The target, a DUF2958 domain-containing protein from Pseudomonadota: MLLLTKEILKKLPPIYTNCEKENNQIKVIVKFFLPGSSASWYATEYDPVEKLFFGFANLGDDEMAELGYFSLEELKSIRHPSISSLKVERDKFWNSNTSLDDVINFRKR

The starting design, a 90-residue minibinder: GLSPEEESAEELLARLRRKLSNAIAKAVFRLHARIRKPDVTLRELDLIEAILEILYEIAVSPAAFAGIERALKRVEERREEVRRGRGGSQ

Predicted starting complex, target first:
């Protein structure tokens, strides 16, 4: 599965576009997840030169979930620890109008 | 463990830690945006570096440390670019 389609790339603003916005003004454009786990990555912006996202990563423990950077190459490299054929996928049903505030407060997953 | 109406001391501390971590991540993100500006000055880069070092002292997660280290590396690269005269005069 492609993690980034042309449609998603068009929606993703350049990295740092949202740096002065409040979280309720920021849209989570795409969600990635690892099947067989609760790990999810929520991207608000992307730098296609460095292949670097900014967003929210929840690696399966809500208490440790946090805003930060993650790269396309990191997502492509991730495998389920027990089932190595399971790779990170893009959530095809994600609503790109979901606010970052809703995601970081666990109102939307 | 407590009822939905009650937040344990542990739950409160975890919530505050997450808020702090997210605030640090946003601060680092904003500083990184400033490092990239064509008009950044050596004085600004020195101030950003000092702020990043303070954030490093209070960070509590591997992702926060990694983000700050990334930003510090960018400060040094950017300082060299500015010294070469791309954005500086002196």
């Amino acid at each position: 599965m492609l993690l980034l389609t042309k449609e998603i790339l068009k929606k993703l603003p350049p990295i740092y576009t949202n740096c002065e916005k409040e979280n309720n003004q920021i849209k989570v454009i795409v969600k990635f997840f690892l099947p067989g786990s609760s790990a999810s990555w929520y991207a608000t912006e992307y730098d296609p030169v460095e292949k670097l996202f900014f967003g929210f990563a929840n690696l399966g423990d809500d208490e440790m979930a946090e805003l930060g950077y993650f790269s396309l190459e990191e997502l492509k490299s991730i495998r389920h620890p027990s089932i190595s054929s399971l790779k990170v996928e893009r959530d095809k049903f994600w609503n790109s109008n979901t606010s970052l505030d809703d995601v970081i407060n666990f109102r939307k997953r | 463990g407590l009822s939905p109406e009650e937040e344990s001391a542990e739950e409160l501390l975890a919530r505050l830690r997450r808020k702090l971590s997210n605030a640090i991540a946003k601060a680092v993100f904003r500083l990184h945006a400033r490092i990239r500006k064509p008009d950044v000055t050596l004085r600004e880069l020195d101030l950003i570096e000092a702020i990043l070092e303070i954030l490093y002292e209070i960070a509590v997660s591997p992702a926060a440390f990694a983000g700050i280290e990334r930003a510090l590396k960018r400060v040094e690269e950017r300082r060299e670019e500015v010294r070469r005269g791309r954005g500086g005069s002196q």

The binder's first helix lay across the target from the acidic E63 and E66, over L67, to a patch formed by Y16, C19, E45, F54 and Y69. A binder loop and the third helix added contacts with the target's E66 and L52. All structures, and all verdicts on whether binding rose, fell or held, were computed rather than measured.

## Positions 15, 29 and 30

With R to Y at position 15, F to S at 29 and R to E at 30, the complex was predicted to form far less readily than with the starting design. No reliable pose emerged. The binder's F29 had filled the patch around the target's Y16, F54 and Y69, which serine is too small to do. The mutation at 30 also put an acid near the target's E20. Either could have contributed.

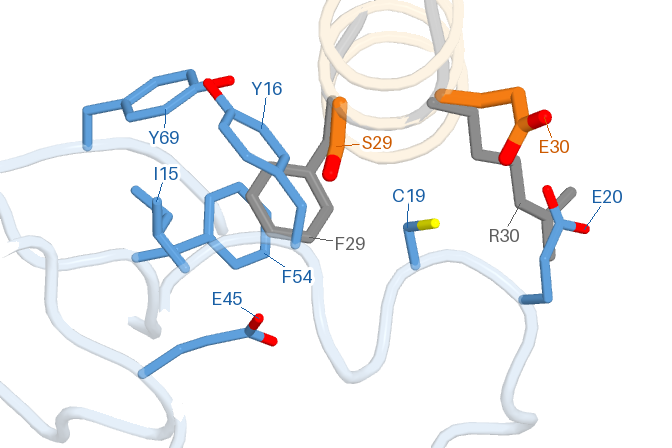
F to S at 29 and R to E at 30, overlaid on the earlier pose near the target's Y16, C19, E20 and F54, with old side chains gray, new ones orange and target residues blue. In every panel, a dashed line is a polar contact in that particular model; the text follows the consensus of the predictions, so the two can differ.

## Positions 14, 17 and 70

From what the model said, A to H at position 14, R to N at 17 and R to F at 70 likely diminished binding greatly. The binder's R17 had hydrogen-bonded to the target's E63 backbone, and its R70 had rested against the target's L52. The mutant could not be placed with confidence, so the cause stayed unclear.

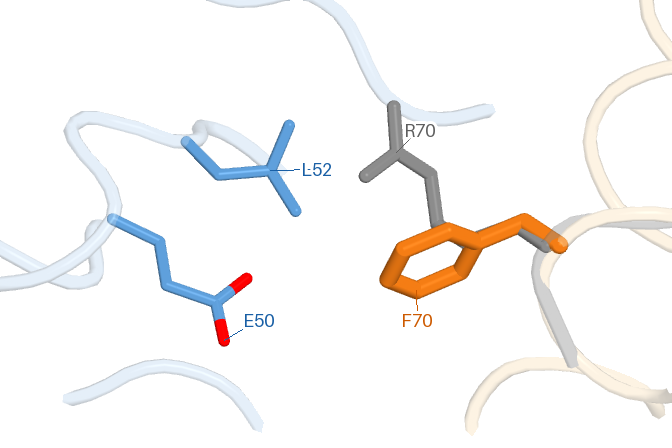
R to F at 70, overlaid on the earlier pose beside the target's E50 and L52.

## Positions 30, 32 and 36

Taken together, R to L at position 30, H to V at 32 and R to W at 36 were predicted to be much worse. The binder's R30 lost its hydrogen bond to the target's C19 backbone, which a leucine side chain cannot make. In a different pose, positions 32 and 36 left the target's Y16 for its stretch from C19 to E22, apparently a poor exchange.

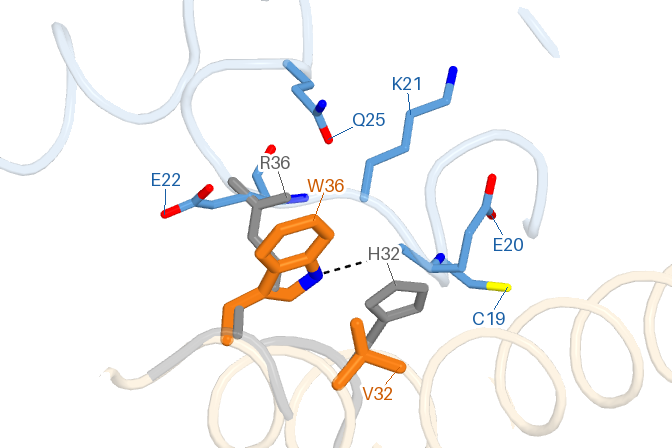
R to W at 36 and H to V at 32 near the target's C19, E20, K21 and E22, with the old binder overlaid on the new pose.

## Positions 22 and 26

The computed outcome for N to Y at position 22 and K to I at 26 was a large loss, with no dependable pose. The binder's N22 had hydrogen-bonded to the target's L67 backbone, and its K26 to the target's N23 and K21 backbone. Isoleucine has neither lysine's reach nor its amine, though its share of the loss was not isolated.

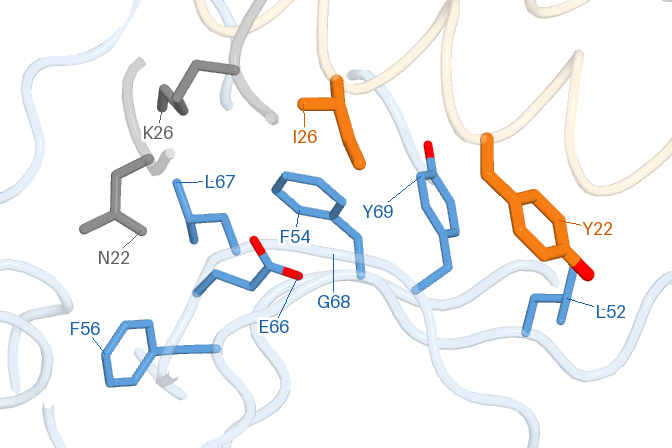
K to I at 26 and N to Y at 22 near the target's F54, F56 and L67.

## Positions 21 and 29

The mutant with S to K at position 21 and F to H at 29 was predicted to enhance affinity, and it became the working design. The binder's H29 kept most of phenylalanine's contacts and added hydrogen bonds to the target's E45 and Y69. A polar ring plausibly suited this partly polar patch. At 21, lysine traded serine's bond to the target's E66 for bonds to its E63 and A65 backbone, so the credit could not be divided.

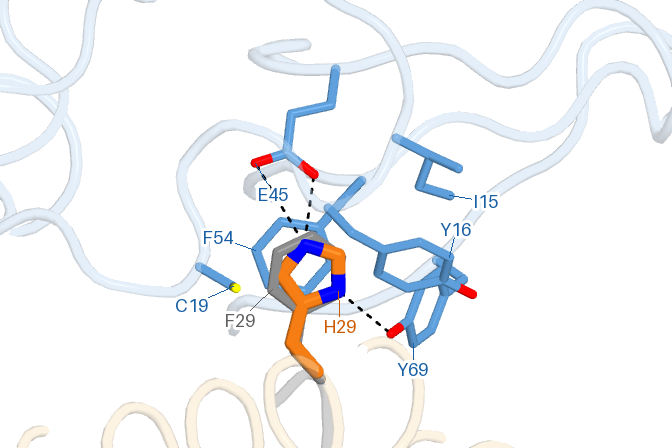
F to H at 29 among the target's Y16, C19, E45, F54 and Y69.

## Positions 18 and 30

Upon R to M at position 18 and R to I at 30, the modelled complex formed less readily. The binder's R18 had made a salt bridge with the target's E63 and leaned on its F106, whereas methionine merely lay against E63. At 30, isoleucine kept the target's C19 but lost E20. Removing positive charge beside these acids may have been the cost.

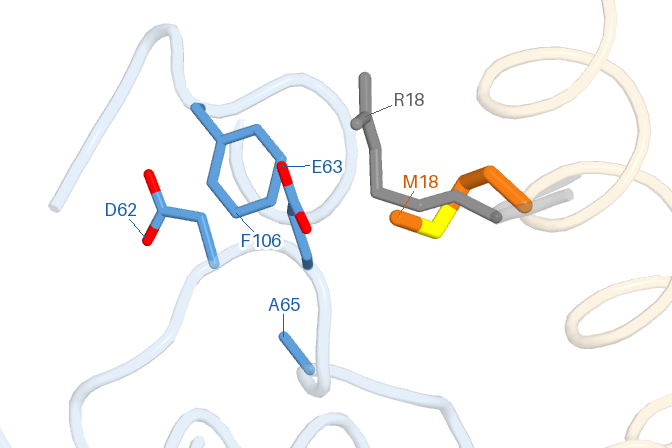
R to M at 18 near the target's D62, E63 and F106.

## Positions 25 and 70

When the binder underwent A to D at position 25 and R to H at 70, the complex was expected to form much less readily. The binder's A25 had sat against the target's L67, an unwelcoming place for a charge. Aspartate instead bonded to the target's Y69 backbone, and histidine at 70 met its D47. The pose shifted, breaking the hold of the binder's R18 and K21 on the target's E63.

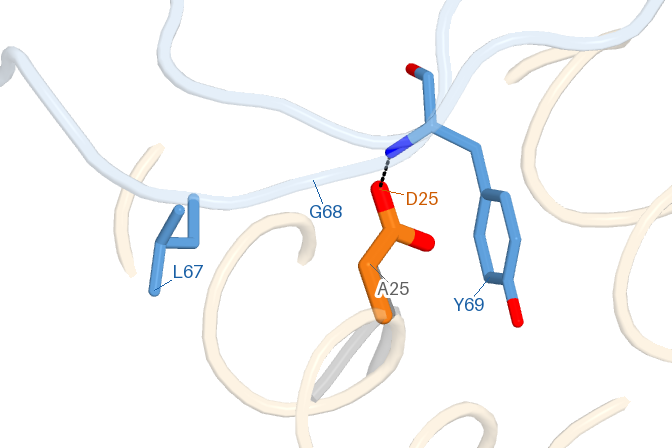
A to D at 25 near the target's L67, G68 and Y69, with the old binder overlaid on the new pose.

## Positions 18 and 61

According to the model, R to K at position 18 and S to A at 61 likely weakened binding. Lysine kept the charge but lost the salt bridge to the target's E63 and only grazed its F106, suggesting that arginine's length and flat tip mattered. Alanine at 61, lacking a hydroxyl, gave up the hydrogen bond to the target's E66.

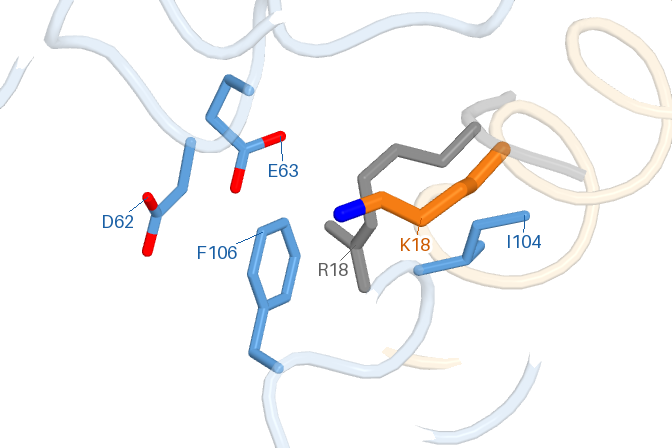
R to K at 18 near the target's E63, I104 and F106.

## Positions 22 and 32

In a word, the prediction for N to F at position 22 and H to M at 32 was better, and both were carried forward. The binder's F22 gave up a hydrogen bond to the target's L67 backbone but nestled among its F56, L67 and I104. Covering those hydrophobic side chains was a plausible source of the gain. Methionine at 32 kept the target's Y16, while the binder's R18 exchanged its salt bridge for a bond to the target's I104 backbone.

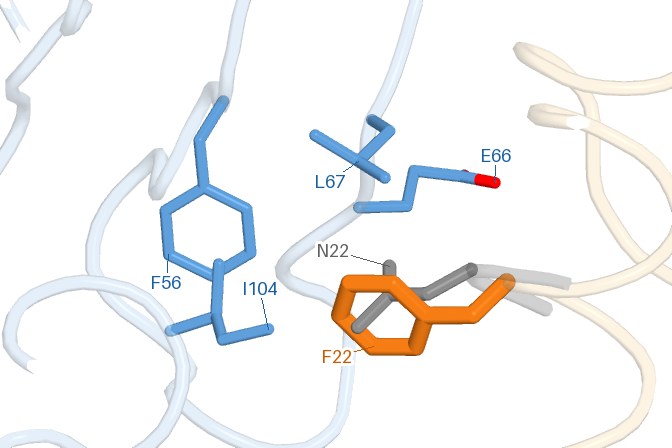
N to F at 22 beside the target's F56, L67 and I104.

## Positions 25 and 30

For A to I at position 25 and R to M at 30, the predicted outcome against the working design was a wash. Isoleucine extended from the target's L67 to its F54 and G68. Methionine still lay along the target's C19 and E20, but without arginine's hydrogen bond and salt bridge. A gain and a loss may have cancelled, and neither mutation was kept.

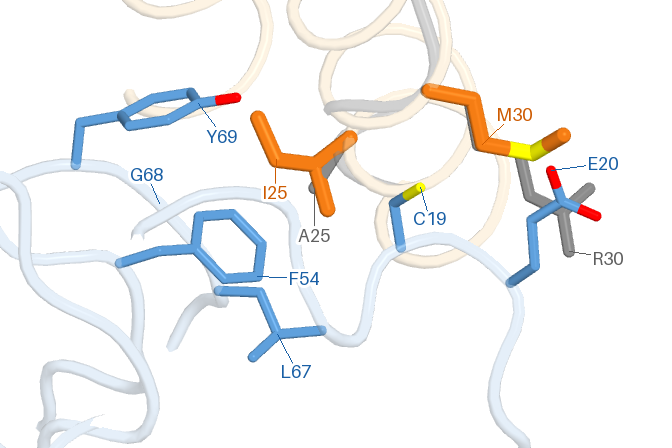
A to I at 25 and R to M at 30 near the target's C19, E20, F54 and L67.

## Positions 21 and 61

The mutant carrying K to F at position 21 and S to V at 61 was computed to lower affinity sharply. The binder's K21 had bonded to the target's E63 backbone, and its S61 to the target's E66. Phenylalanine found no lasting contact and valine only brushed the surface. Bulky hydrophobic groups seemed ill suited to this acidic edge.

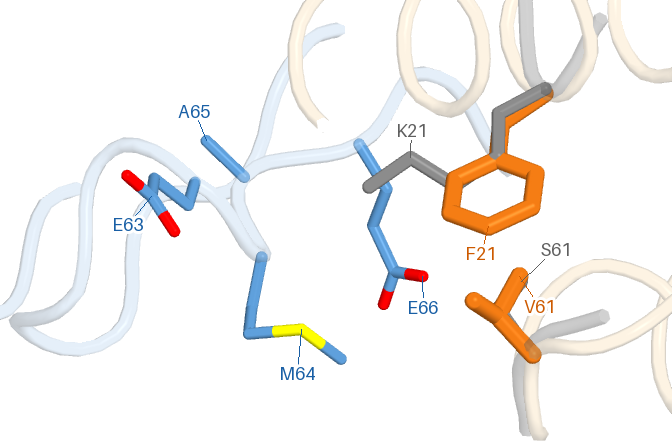
K to F at 21 and S to V at 61 near the target's E63, M64 and E66.

## Positions 22 and 36

After F to W at position 22 and R to Q at 36, the predicted complex formed about as readily, and the working design stood. Tryptophan kept phenylalanine's partners and also reached the target's A65 and E66. Glutamine stayed against the target's Y16 but lost a salt bridge to its D47. The larger ring evidently fitted, without a net benefit in this pairing.

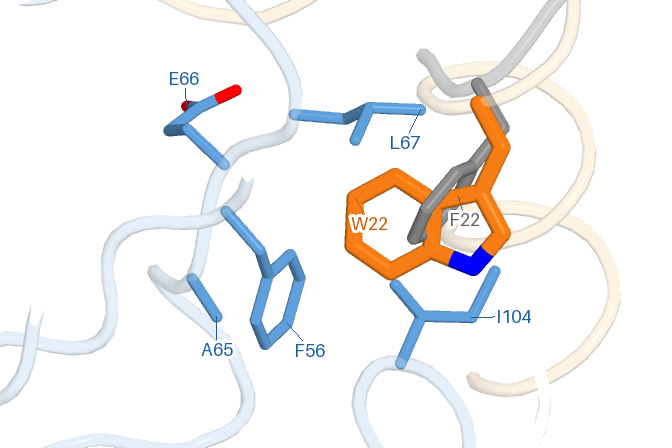
F to W at 22 among the target's F56, A65, E66, L67 and I104.

## Positions 17, 25 and 70

With R to Y at position 17, A to S at 25 and R to L at 70, the complex was expected to form about as readily, so none was retained. Position 17 had little contact before or after. Serine stayed on the target's L67 and bonded to its backbone, showing room for a small polar group. Leucine at 70 kept the target's Y69 but left its L52.

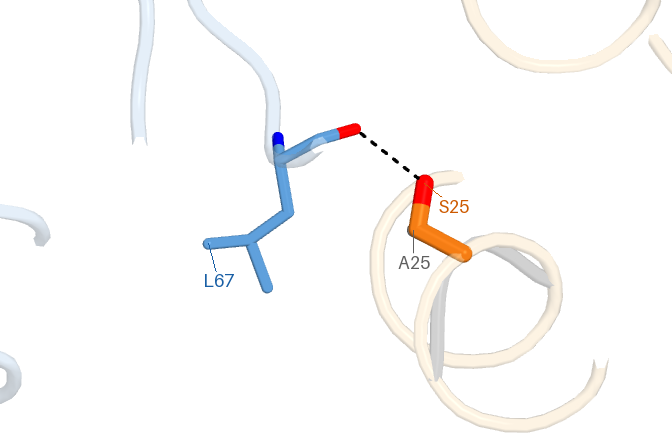
A to S at 25 beside the target's L67.

## Positions 22 and 67

By the model's account, F to M at position 22 and G to N at 67 likely had little effect on binding, and the working design stayed. Methionine held the target's L67 but lost its F56 and I104. Where glycine had made no stable contact, the binder's N67 bonded to the target's L67 and Y69 backbone, perhaps compensating for the missing ring.

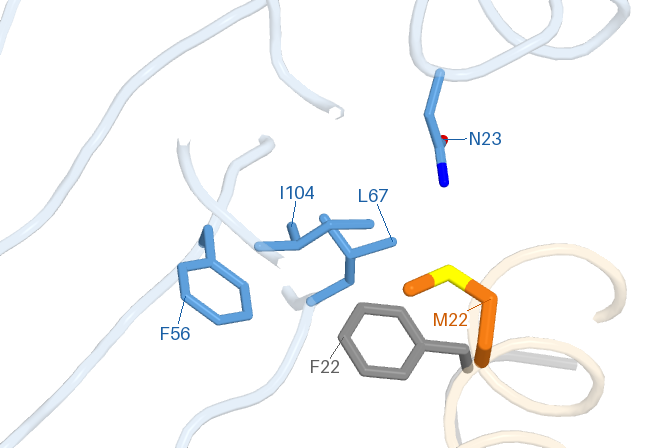
F to M at 22 near the target's F56, L67 and I104.

## Positions 21, 63 and 64

Summed up, K to S at position 21, A to M at 63 and A to Q at 64 were predicted to be better, and this mutant became the working design. The binder's A63 had touched only the target's E66, while methionine also spread over its A57 and G68. That added coverage was the likeliest explanation, since residues 21 and 64 only skimmed the target's E66. The binder's R70 also gained a salt bridge to the target's E50.

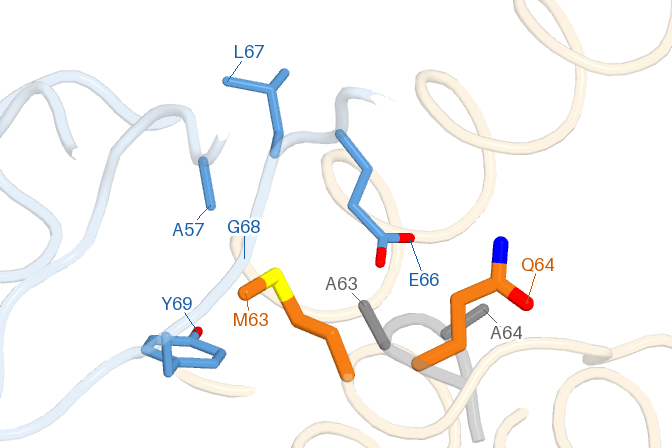
A to M at 63 and A to Q at 64 near the target's A57, E66 and G68.

## Positions 14, 18 and 70

The modelled result of A to G at position 14, R to M at 18 and R to S at 70 was a loss. The binder's R18 gave up the target's I104 backbone and F106, leaving methionine against E63. Serine at 70 no longer reached the target's E50 or L52. Glycine may also have loosened the first helix.

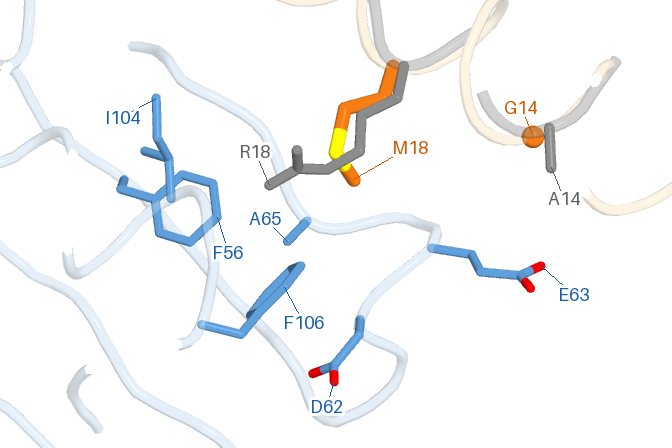
R to M at 18 and A to G at 14 near the target's E63, I104 and F106.

## Positions 67 and 70

The mutant with G to A at position 67 and R to E at 70 was predicted to preserve affinity, and it was not adopted. Alanine settled against the target's Y69, while glutamate lost arginine's contacts with its E50 and L52. Unless alanine made up the difference, the binder's R70 contributed little, which pointed to positions 14 and 18 for the previous loss.

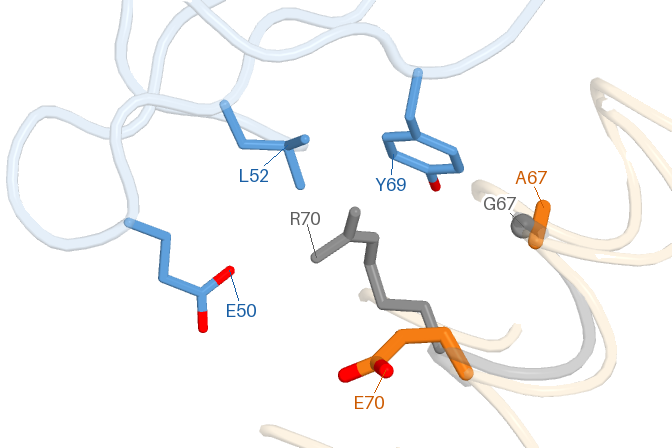
R to E at 70 and G to A at 67 near the target's E50, L52 and Y69.

## Positions 29 and 30

Upon H to Q at position 29 and R to K at 30, the computed complex formed less readily. Glutamine kept the hydrogen bonds to the target's E45 and Y69 but covered less of the patch, so the ring's shape probably mattered too. Lysine touched the target's C19 without arginine's backbone bond or its salt bridge to E20.

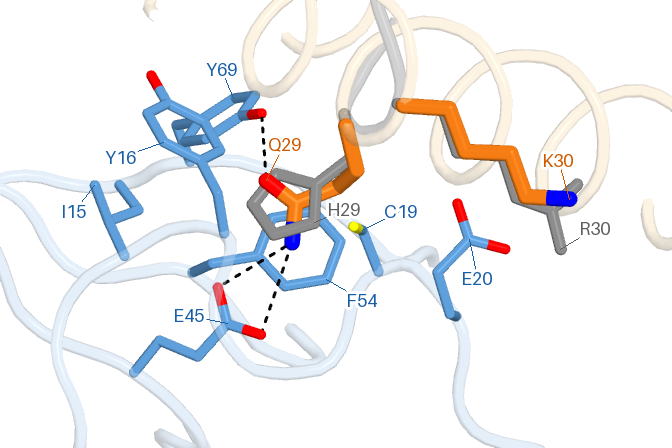
H to Q at 29 and R to K at 30 near the target's C19, E20, E45 and Y69.

## Positions 30 and 32

When the binder took R to A at position 30 and M to F at 32, the complex was predicted to form less readily. Alanine scarcely reached the target's C19 and lost its E20. Phenylalanine added the target's Y69 to the existing Y16 contact, apparently too little to repay the missing arginine.

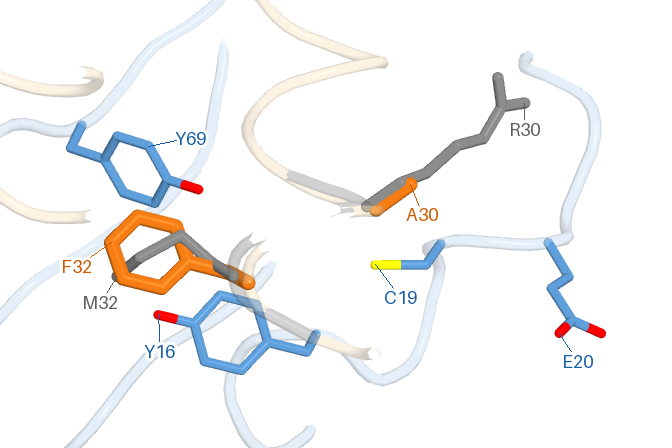
M to F at 32 and R to A at 30 near the target's Y16, C19, E20 and Y69.

## What the predictions favored

The best design overall: GLSPEEESAEELLARLRRKLSFAIAKAVHRLMARIRKPDVTLRELDLIEAILEILYEIAVSPMQFAGIERALKRVEERREEVRRGRGGSQ

It differed from the start by F22, H29, M32, M63 and Q64, with position 21 back at serine. It was predicted to bind far better, with a confidently modelled interface.

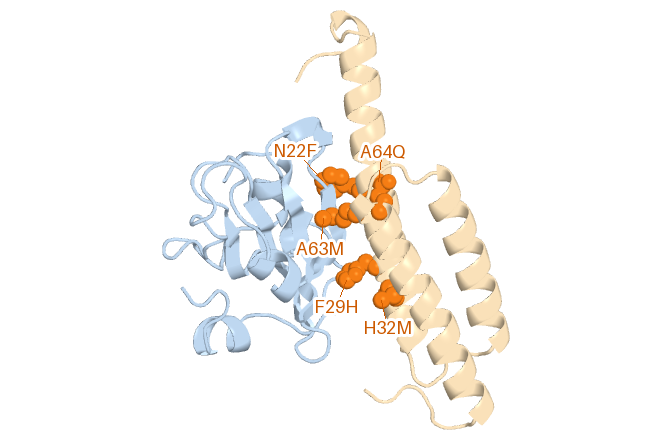
The final complex, with the target pale blue, the binder pale orange and side chains that differ from the start as orange spheres.

Since mutations always came in groups, preferences at single positions remained inferences. The predictions favored a polar ring at binder position 29, filling the patch and bonding to the target's E45 and Y69. They favored a large hydrophobic residue at 22 over the target's F56, L67 and I104, and methionine at 63 across its A57, E66 and G68.

Around that core, they favored the binder's R18 by the target's I104 and F106, and its R30 by the target's C19 and E20. Lysine did not appear to replace either, although methionine at 30 was tolerated alongside isoleucine at 25. The binder's K26 and S61 retained hydrogen bonds to the target's N23 and E66, and its M32, A33 and R36 covered the target's Y16. Position 70 looked permissive. The predictions argued against an acid at 25, bulky hydrophobic residues at 21 and 61 together, and small side chains at 29 or 30.